# Nanobody substitutions against a stress-response A/B barrel protein

The target is a stress-response A/B barrel domain-containing protein from the Terrabacteria group.

Target sequence: MIRHIVMWRFADKAFGKTKEENMAHVREALLALRGVVPGMTRMEIGCDISHTDMSYDMVLITEFEDAAALEGYRVFPAHKEVQAYVKQVRTARVTVDCEI

Starting nanobody binder, numbered sequentially along the chain: QVQLQESGGGLVQAGGSLRLSCAASGNTDNIISMGWYRQAPGKERELVASIFSIGLTIYADSVKGRFTISRDNAKNTVYLQMNSLKPEDTAVYYCAAEKLRRDPSTGWYTASYDYWGQGTQVTVSS

In silico complex, binder last:
Amino acid sequence: MIRHIVMWRFADKAFGKTKEENMAHVREALLALRGVVPGMTRMEIGCDISHTDMSYDMVLITEFEDAAALEGYRVFPAHKEVQAYVKQVRTARVTVDCEI
Amino acid sequence: QVQLQESGGGLVQAGGSLRLSCAASGNTDNIISMGWYRQAPGKERELVASIFSIGLTIYADSVKGRFTISRDNAKNTVYLQMNSLKPEDTAVYYCAAEKLRRDPSTGWYTASYDYWGQGTQVTVSS
């Protein structure tokens, strides 16, 4: 199984919306993928509680049956729409993929 | 506390149409999605369609192209337009609302279908 972890920082304002509004949009768009992406076995979303200089704003934890399922997620049409939105409202993105 | 009131079920011939409505009342804060599940006799309850507060829609493969979910934001009401109905669409249709909650101590989000309507029967005769 593959664990795919993504963290973002978000702009204070983008698309005429606040950081909180854009984070809510991204969160809901990601949650809509639960149960529709083949081979996705986990999706959890968290927000930062520490608010330090090193902190990011949001974390996504996903798990996939194998690397083919992860690749399927990367090219899944609804997910690509979410990525296009996130690209407009994020200021940073980091990711880790590991086998579990 | 959210109350869900369904309407629009009934008996219809194959190929016909029905429109289901579900009005939400009470404390509707943090509802992130509303939708329809159905349960045929001897089957497990399954998702039919849902609509998120941001406008995204999800459909079961078996209803794509035939059913359309929509929402009236001002009324907290969702609609399911069911066209080209088939006998296999016969089931009790339940409205459901999903609330998103954040644990302030951990920062994690959880979503659960805490609220269900009483169900409305849809019967499609051949």

Every structure and binding effect described here is a computational prediction rather than a measurement.

## S53->W + Y109->G

Q: Does S53->W + Y109->G leave predicted binding unchanged?

A: No, it falls sharply, and the mutant cannot be placed reliably. In the parent sequence, CDR2 residue S53 hydrogen-bonds to target E28. Y109, in CDR3, hydrogen-bonds to target R27, lies against R27, I45, G46 and C47, and pairs backbones with I45. Losing that ring or crowding E28 with tryptophan could be responsible.

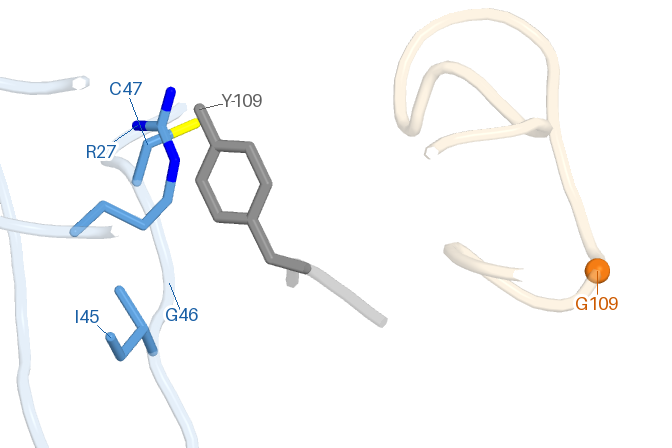
Y109->G laid onto the earlier pose, with the old side chain gray, the new one orange, and target R27, I45, G46 and C47 blue. The close-ups each come from a single predicted structure, whose polar contacts are dashed; the discussion ignores those that don't recur across predictions.

## Y113->D

Q: Does Y113->D impair modelled binding to the target?

A: Yes, severely, leaving no dependable pose. Y113 in CDR3 has no steady target contact here, so the contacts do not explain the loss.

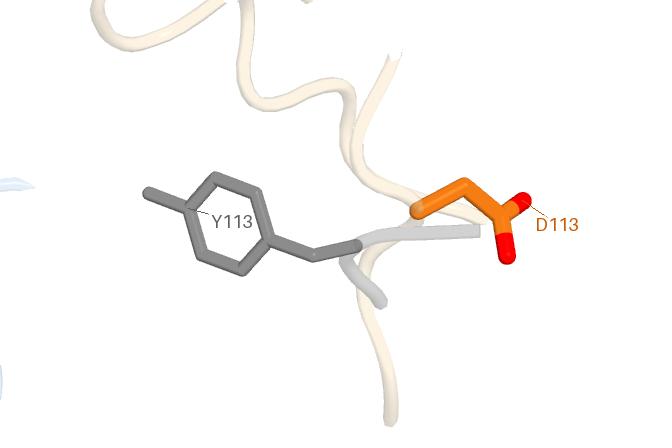
Y113->D, with no target residue near enough to draw.

## I54->N + W108->Y

Q: Going by prediction, would you keep I54->N + W108->Y or drop it?

A: Drop it; predicted binding suffers badly and the pose becomes uncertain. Binder I54 rests on target helix residues H25, E28 and A29, while W108 covers strand residues E44, I45, G46, V59 and I61. Both substitutions reduce nonpolar surface, and either could be costly.

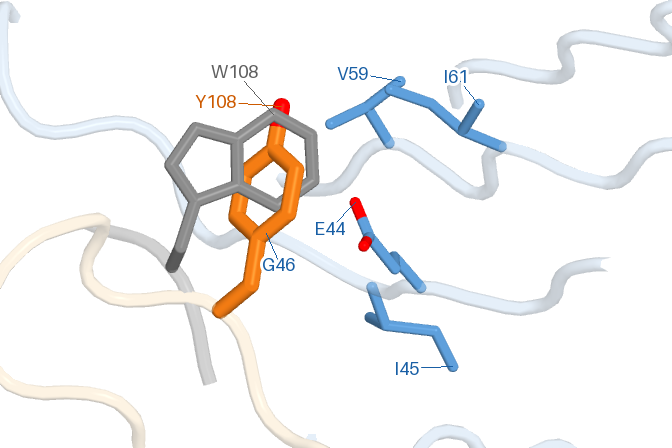
W108->Y beside target E44, I45, G46, V59 and I61.

## S53->R

Q: What is your best estimate: does S53->R strengthen, weaken or preserve binding?

A: It roughly preserves it, by this estimate. Serine's hydrogen bond to target E28 becomes a salt bridge with some packing. Exposed charge pairs often barely repay the water they displace, which may apply here. The parent sequence stays.

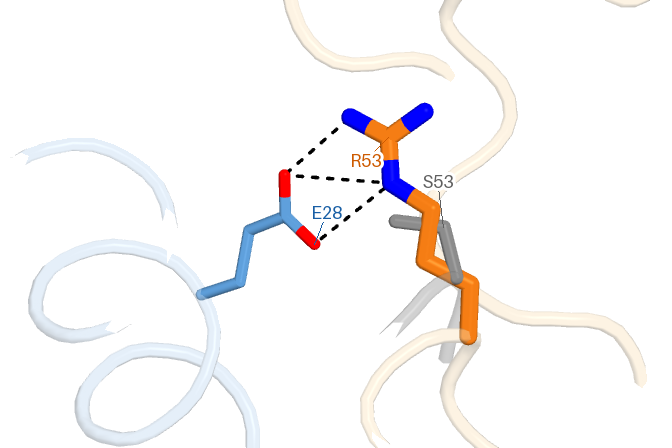
S53->R beside target E28.

## L56->R + G107->T

Q: Can you tell me whether L56->R + G107->T improves or worsens predicted binding?

A: It worsens it greatly, and no trustworthy pose emerges. Binder L56 in CDR2 touches target A29, and G107 in CDR3 shares a backbone hydrogen bond with target C47. A charge beside alanine or a branched residue in the loop might be unwelcome; the pair cannot tell us which.

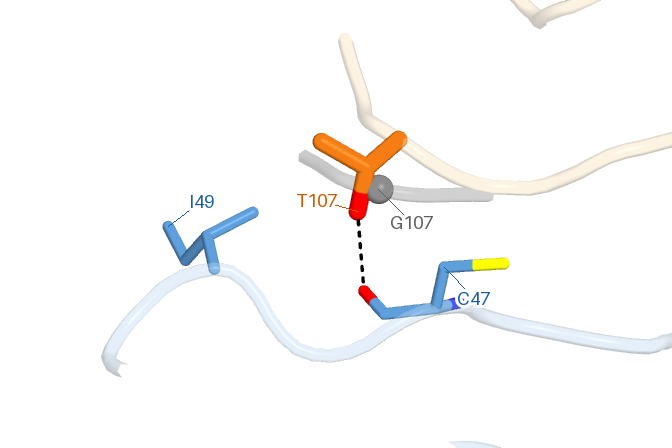
G107->T beside target C47 and I49.

## G107->R

Q: Is G107->R expected to be affinity-enhancing or affinity-reducing?

A: It is expected to be enhancing. The backbone bond to target C47 disappears, and arginine finds no steady partner. The whole pose shifts: binder I32 gains target L31 and A32, and binder Y37 hydrogen-bonds to the target G35 backbone. Binder F52 leaves L31, R102 leaves C47, and E98 loses its salt bridge with R34. The benefit presumably comes from this repositioning. The mutant becomes the parent sequence.

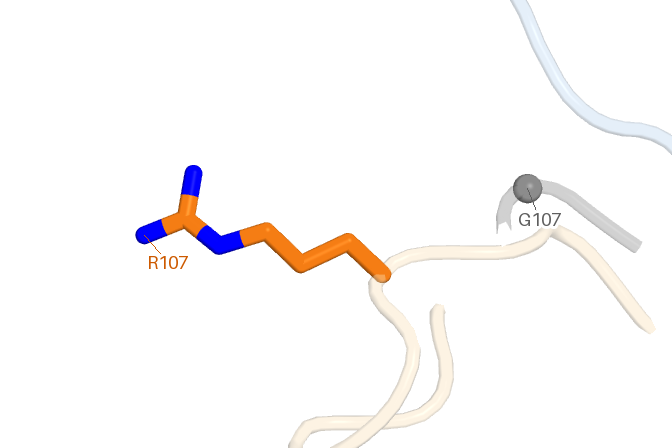
G107->R with the old binder laid onto the new pose, and no target residue near enough to draw.

## L100->Q

Q: Does L100->Q leave computed binding unchanged?

A: No, it goes up. Leucine at this CDR3 position leans on target L31. Glutamine instead hydrogen-bonds to target R27 and E28 and lies against E28. An amide both accepts and donates hydrogen bonds, which probably suits these oppositely charged helix neighbours. Q100 is carried forward.

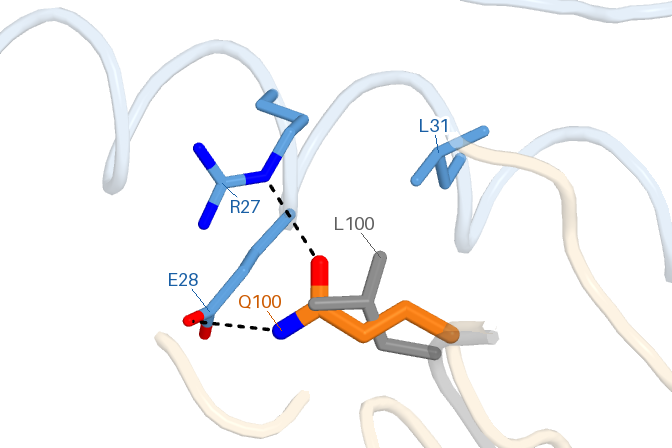
L100->Q beside target R27, E28 and L31.

## E98->K

Q: Does E98->K impair predicted binding?

A: Yes, it does. Both CDR3 side chains touch target A32, but lysine trades glutamate's hydrogen bond to the G35 backbone for bonds to the A32 and R34 backbones. Binder Y37 also loses G35, and binder L47 and I58 lose V36. Loosening around this target loop may outweigh the new bonds, and E98 stays.

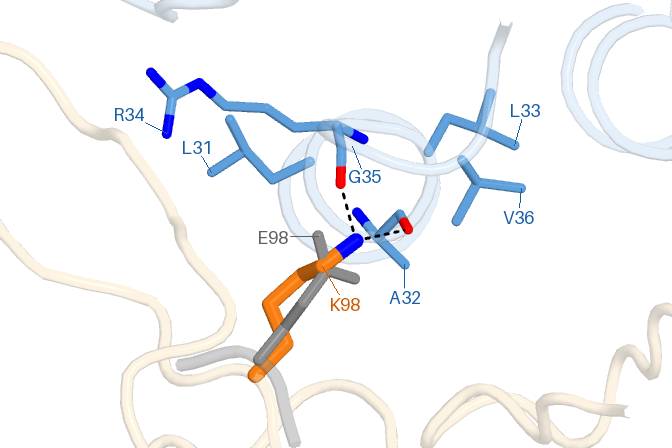
E98->K beside target L31, A32, L33, R34, G35 and V36.

## S33->T

Q: Would you keep S33->T or drop it, on the prediction?

A: Drop it; modelled binding suffers. Serine and threonine at this CDR1 position both just graze target A32, so the contacts offer no explanation.

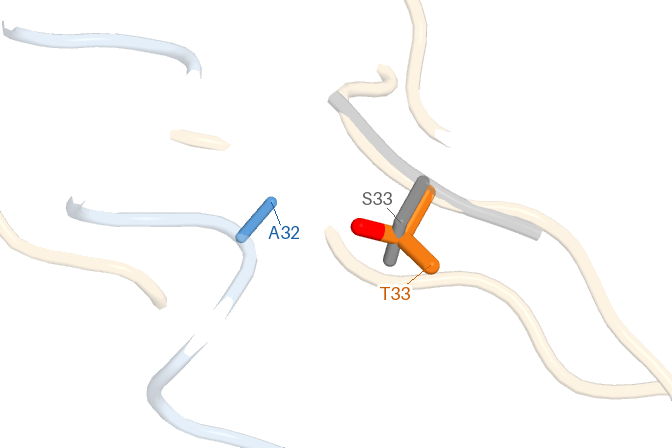
S33->T beside target A32.

## L56->M + S112->D

Q: By your best estimate, does L56->M + S112->D strengthen, weaken or preserve binding?

A: Predicted binding is about the same. Binder L56 now sits against target helix residues A78 and E81, and flexible methionine also reaches V82. CDR3 position 112 has no steady contact before or after. The substitutions may each be neutral or may cancel, and neither is adopted.

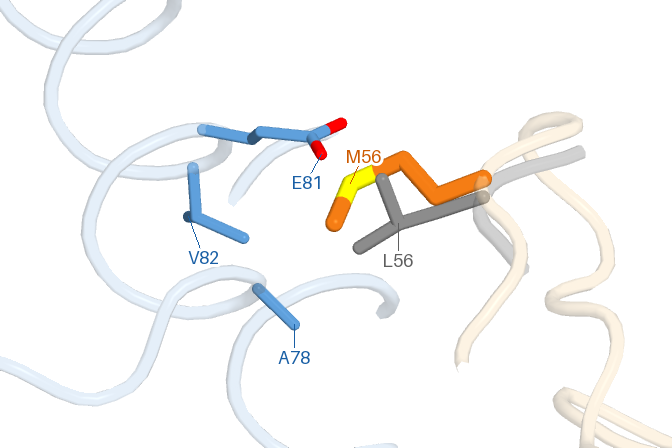
L56->M beside target A78, E81 and V82.

## L56->M + E98->K + Y113->D

Q: Does L56->M + E98->K + Y113->D improve or worsen modelled binding?

A: It improves it. Binder M56 keeps target E81 and exchanges A78 for V82. K98 stays against A32 and bonds to the R34 backbone instead of G35. Y113, which by now packs against and hydrogen-bonds to target R34, gives way to an aspartate without steady contacts. The binder's Y37, L47 and I58 again lose G35 and V36.

Two of these substitutions were unfavourable alone in earlier parent sequences, so context evidently matters, though the contacts do not show why. All three are carried forward, with no individual credit.

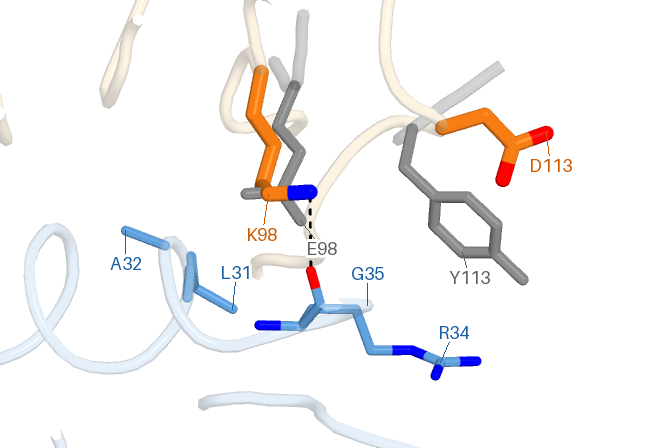
E98->K + Y113->D beside target L31, A32, R34 and G35.

## S112->D

Q: Is S112->D expected to enhance or reduce affinity?

A: It is expected to reduce it greatly. Serine has no steady partner, while aspartate lies against target R34 and forms a salt bridge. However, binder A111 loses L31 and R34, as binder Y109 picks up L31 and a backbone hydrogen bond to R34. The new charge pair may pull CDR3 out of a better arrangement, something it did not form in the earlier, neutral mutant. S112 stays.

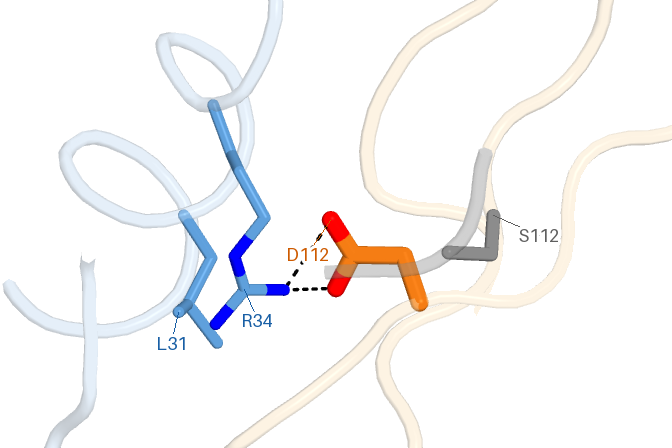
S112->D beside target L31 and R34.

## I54->V + K98->Y + W108->F

Q: Does I54->V + K98->Y + W108->F leave predicted binding unchanged?

A: No, it drops steeply. Binder V54 still meets target H25 and A29, and F108 touches the same strand residues as tryptophan. Y98 rests on G35, giving up lysine's A32 contact and R34 backbone bond, while binder L47 regains V36. The lost bond or thinner coverage by smaller side chains could each contribute.

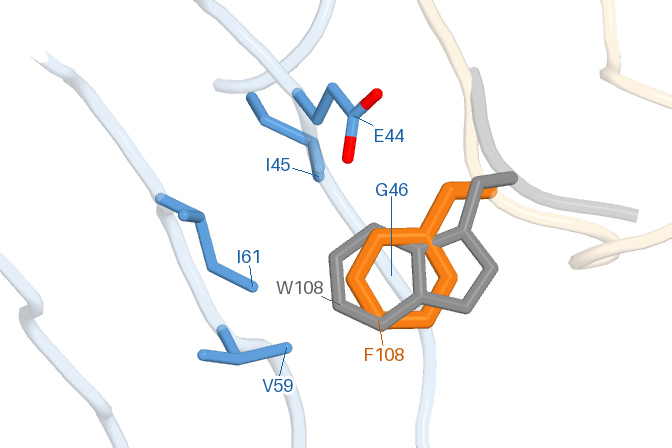
W108->F beside target E44, I45, G46, V59 and I61.

## Y109->R

Q: Does Y109->R impair computed binding?

A: Yes, heavily, and the binder can no longer be positioned with confidence. Y109 lies against target R27 and pairs backbones with I45. Arginine removes the ring and would bring positive charge near R27. As the glycine mutant also fared badly, the ring itself likely matters.

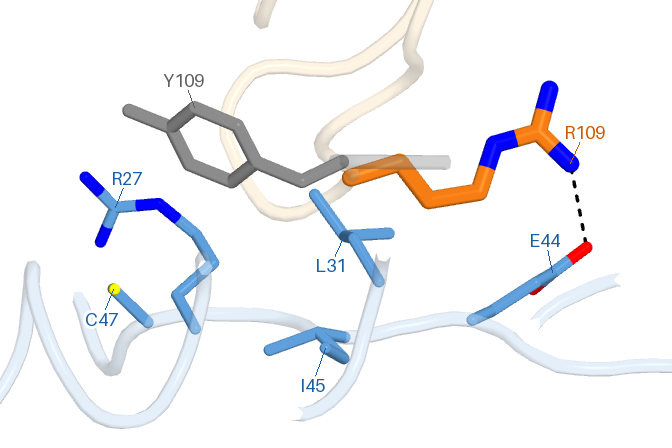
Y109->R beside target R27, L31, E44, I45 and C47.

## S33->E

Q: Judging by prediction, would you keep S33->E or drop it?

A: Drop it; predicted binding weakens. Glutamate presses against target A32, which serine only brushes, but alanine's methyl group offers its charge no partner. Together with threonine's result, this suggests that position 33 prefers a small residue.

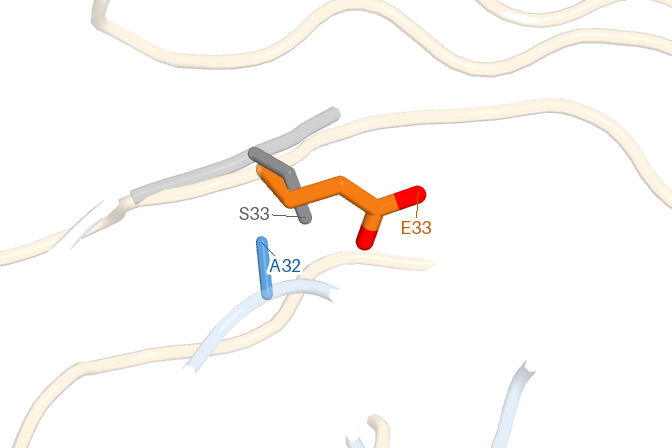
S33->E beside target A32.

## S53->G + R107->G

Q: Could you estimate whether S53->G + R107->G strengthens, weakens or preserves binding?

A: It strengthens it, by this estimate. Binder position 53 gives up its hydrogen bond to target E28 and just skims A29, while position 107 remains without steady contacts. Binder F52 gains target V82, and I54 and M56 both gain Y85. Glycine's flexibility may let CDR2 settle against that helix, although neither substitution is isolated. Both are kept, restoring the original G107.

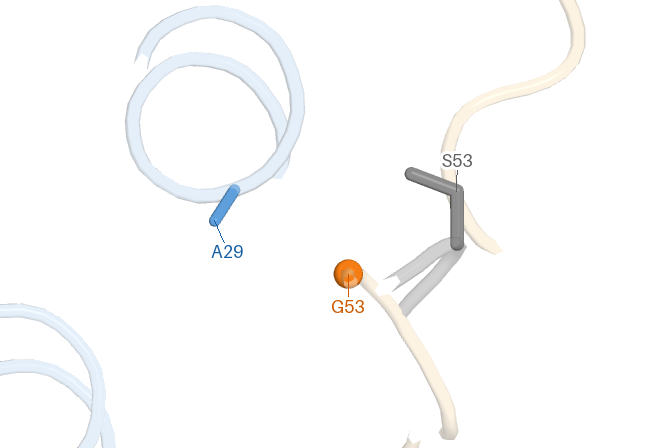
S53->G beside target A29, with the old binder laid onto the new pose.

## S33->R + I54->Q + A111->Y

Q: Can you tell me whether S33->R + I54->Q + A111->Y improves or worsens predicted binding?

A: It worsens it drastically, with no reliable pose. Binder S33 grazes target A32, I54 lies against H25 and Y85, and A111 nestles against L31 and R34. Added bulk at 33 or 111, or polarity at 54, could each disturb the fit. The parent sequence stays.

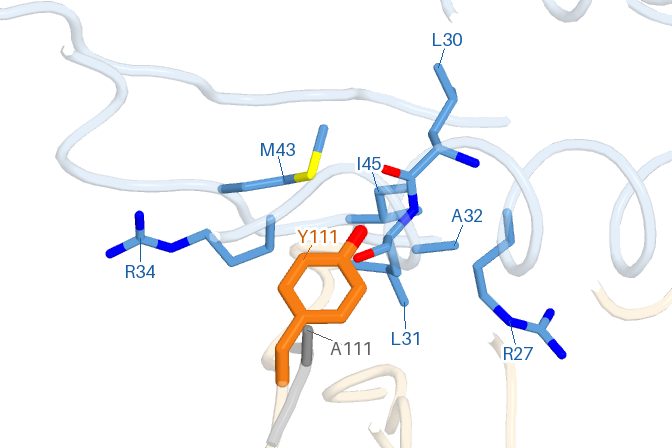
A111->Y laid onto the earlier pose, beside target R27, L30, L31, A32, R34, M43 and I45.

## The resulting design

The best design carries S53->G + L56->M + E98->K + L100->Q + Y113->D. It is predicted to bind far better than the start, with a confidently modelled interface.

Final sequence: QVQLQESGGGLVQAGGSLRLSCAASGNTDNIISMGWYRQAPGKERELVASIFGIGMTIYADSVKGRFTISRDNAKNTVYLQMNSLKPEDTAVYYCAAKKQRRDPSTGWYTASDDYWGQGTQVTVSS

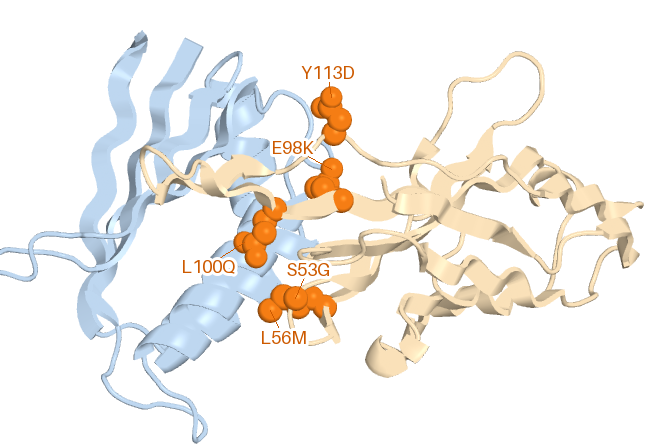
The final complex, with the target pale blue, the binder pale orange and side chains that differ from the start as orange spheres.

## What this target wants

The predictions favour nonpolar side chains over the target's helices: binder I32 against E28, L31 and A32, and F52, I54, M56 and I58 across the surface that includes H25, A29, L33, A78, V82 and Y85. Flexible G53 fits this arrangement.

Along the target's strands, they favour large aromatics in CDR3. W108 covers E44 through G46, V59 and I61, while Y109 rests on R27 and pairs backbones with I45. Among polar contacts, the clearest gain is the Q100 amide bridging target R27 and E28. K98 bonds to the R34 backbone, but is favoured only alongside M56 and D113.

The predictions argue against enlarging binder S33 or replacing Y109 with arginine. Changing I54, shrinking W108 and enlarging A111 also look risky, though they were tried only in combinations. A new salt bridge is no assurance of progress: the one to target E28 leaves predicted binding about level, and the one from D112 to R34 accompanies a large loss.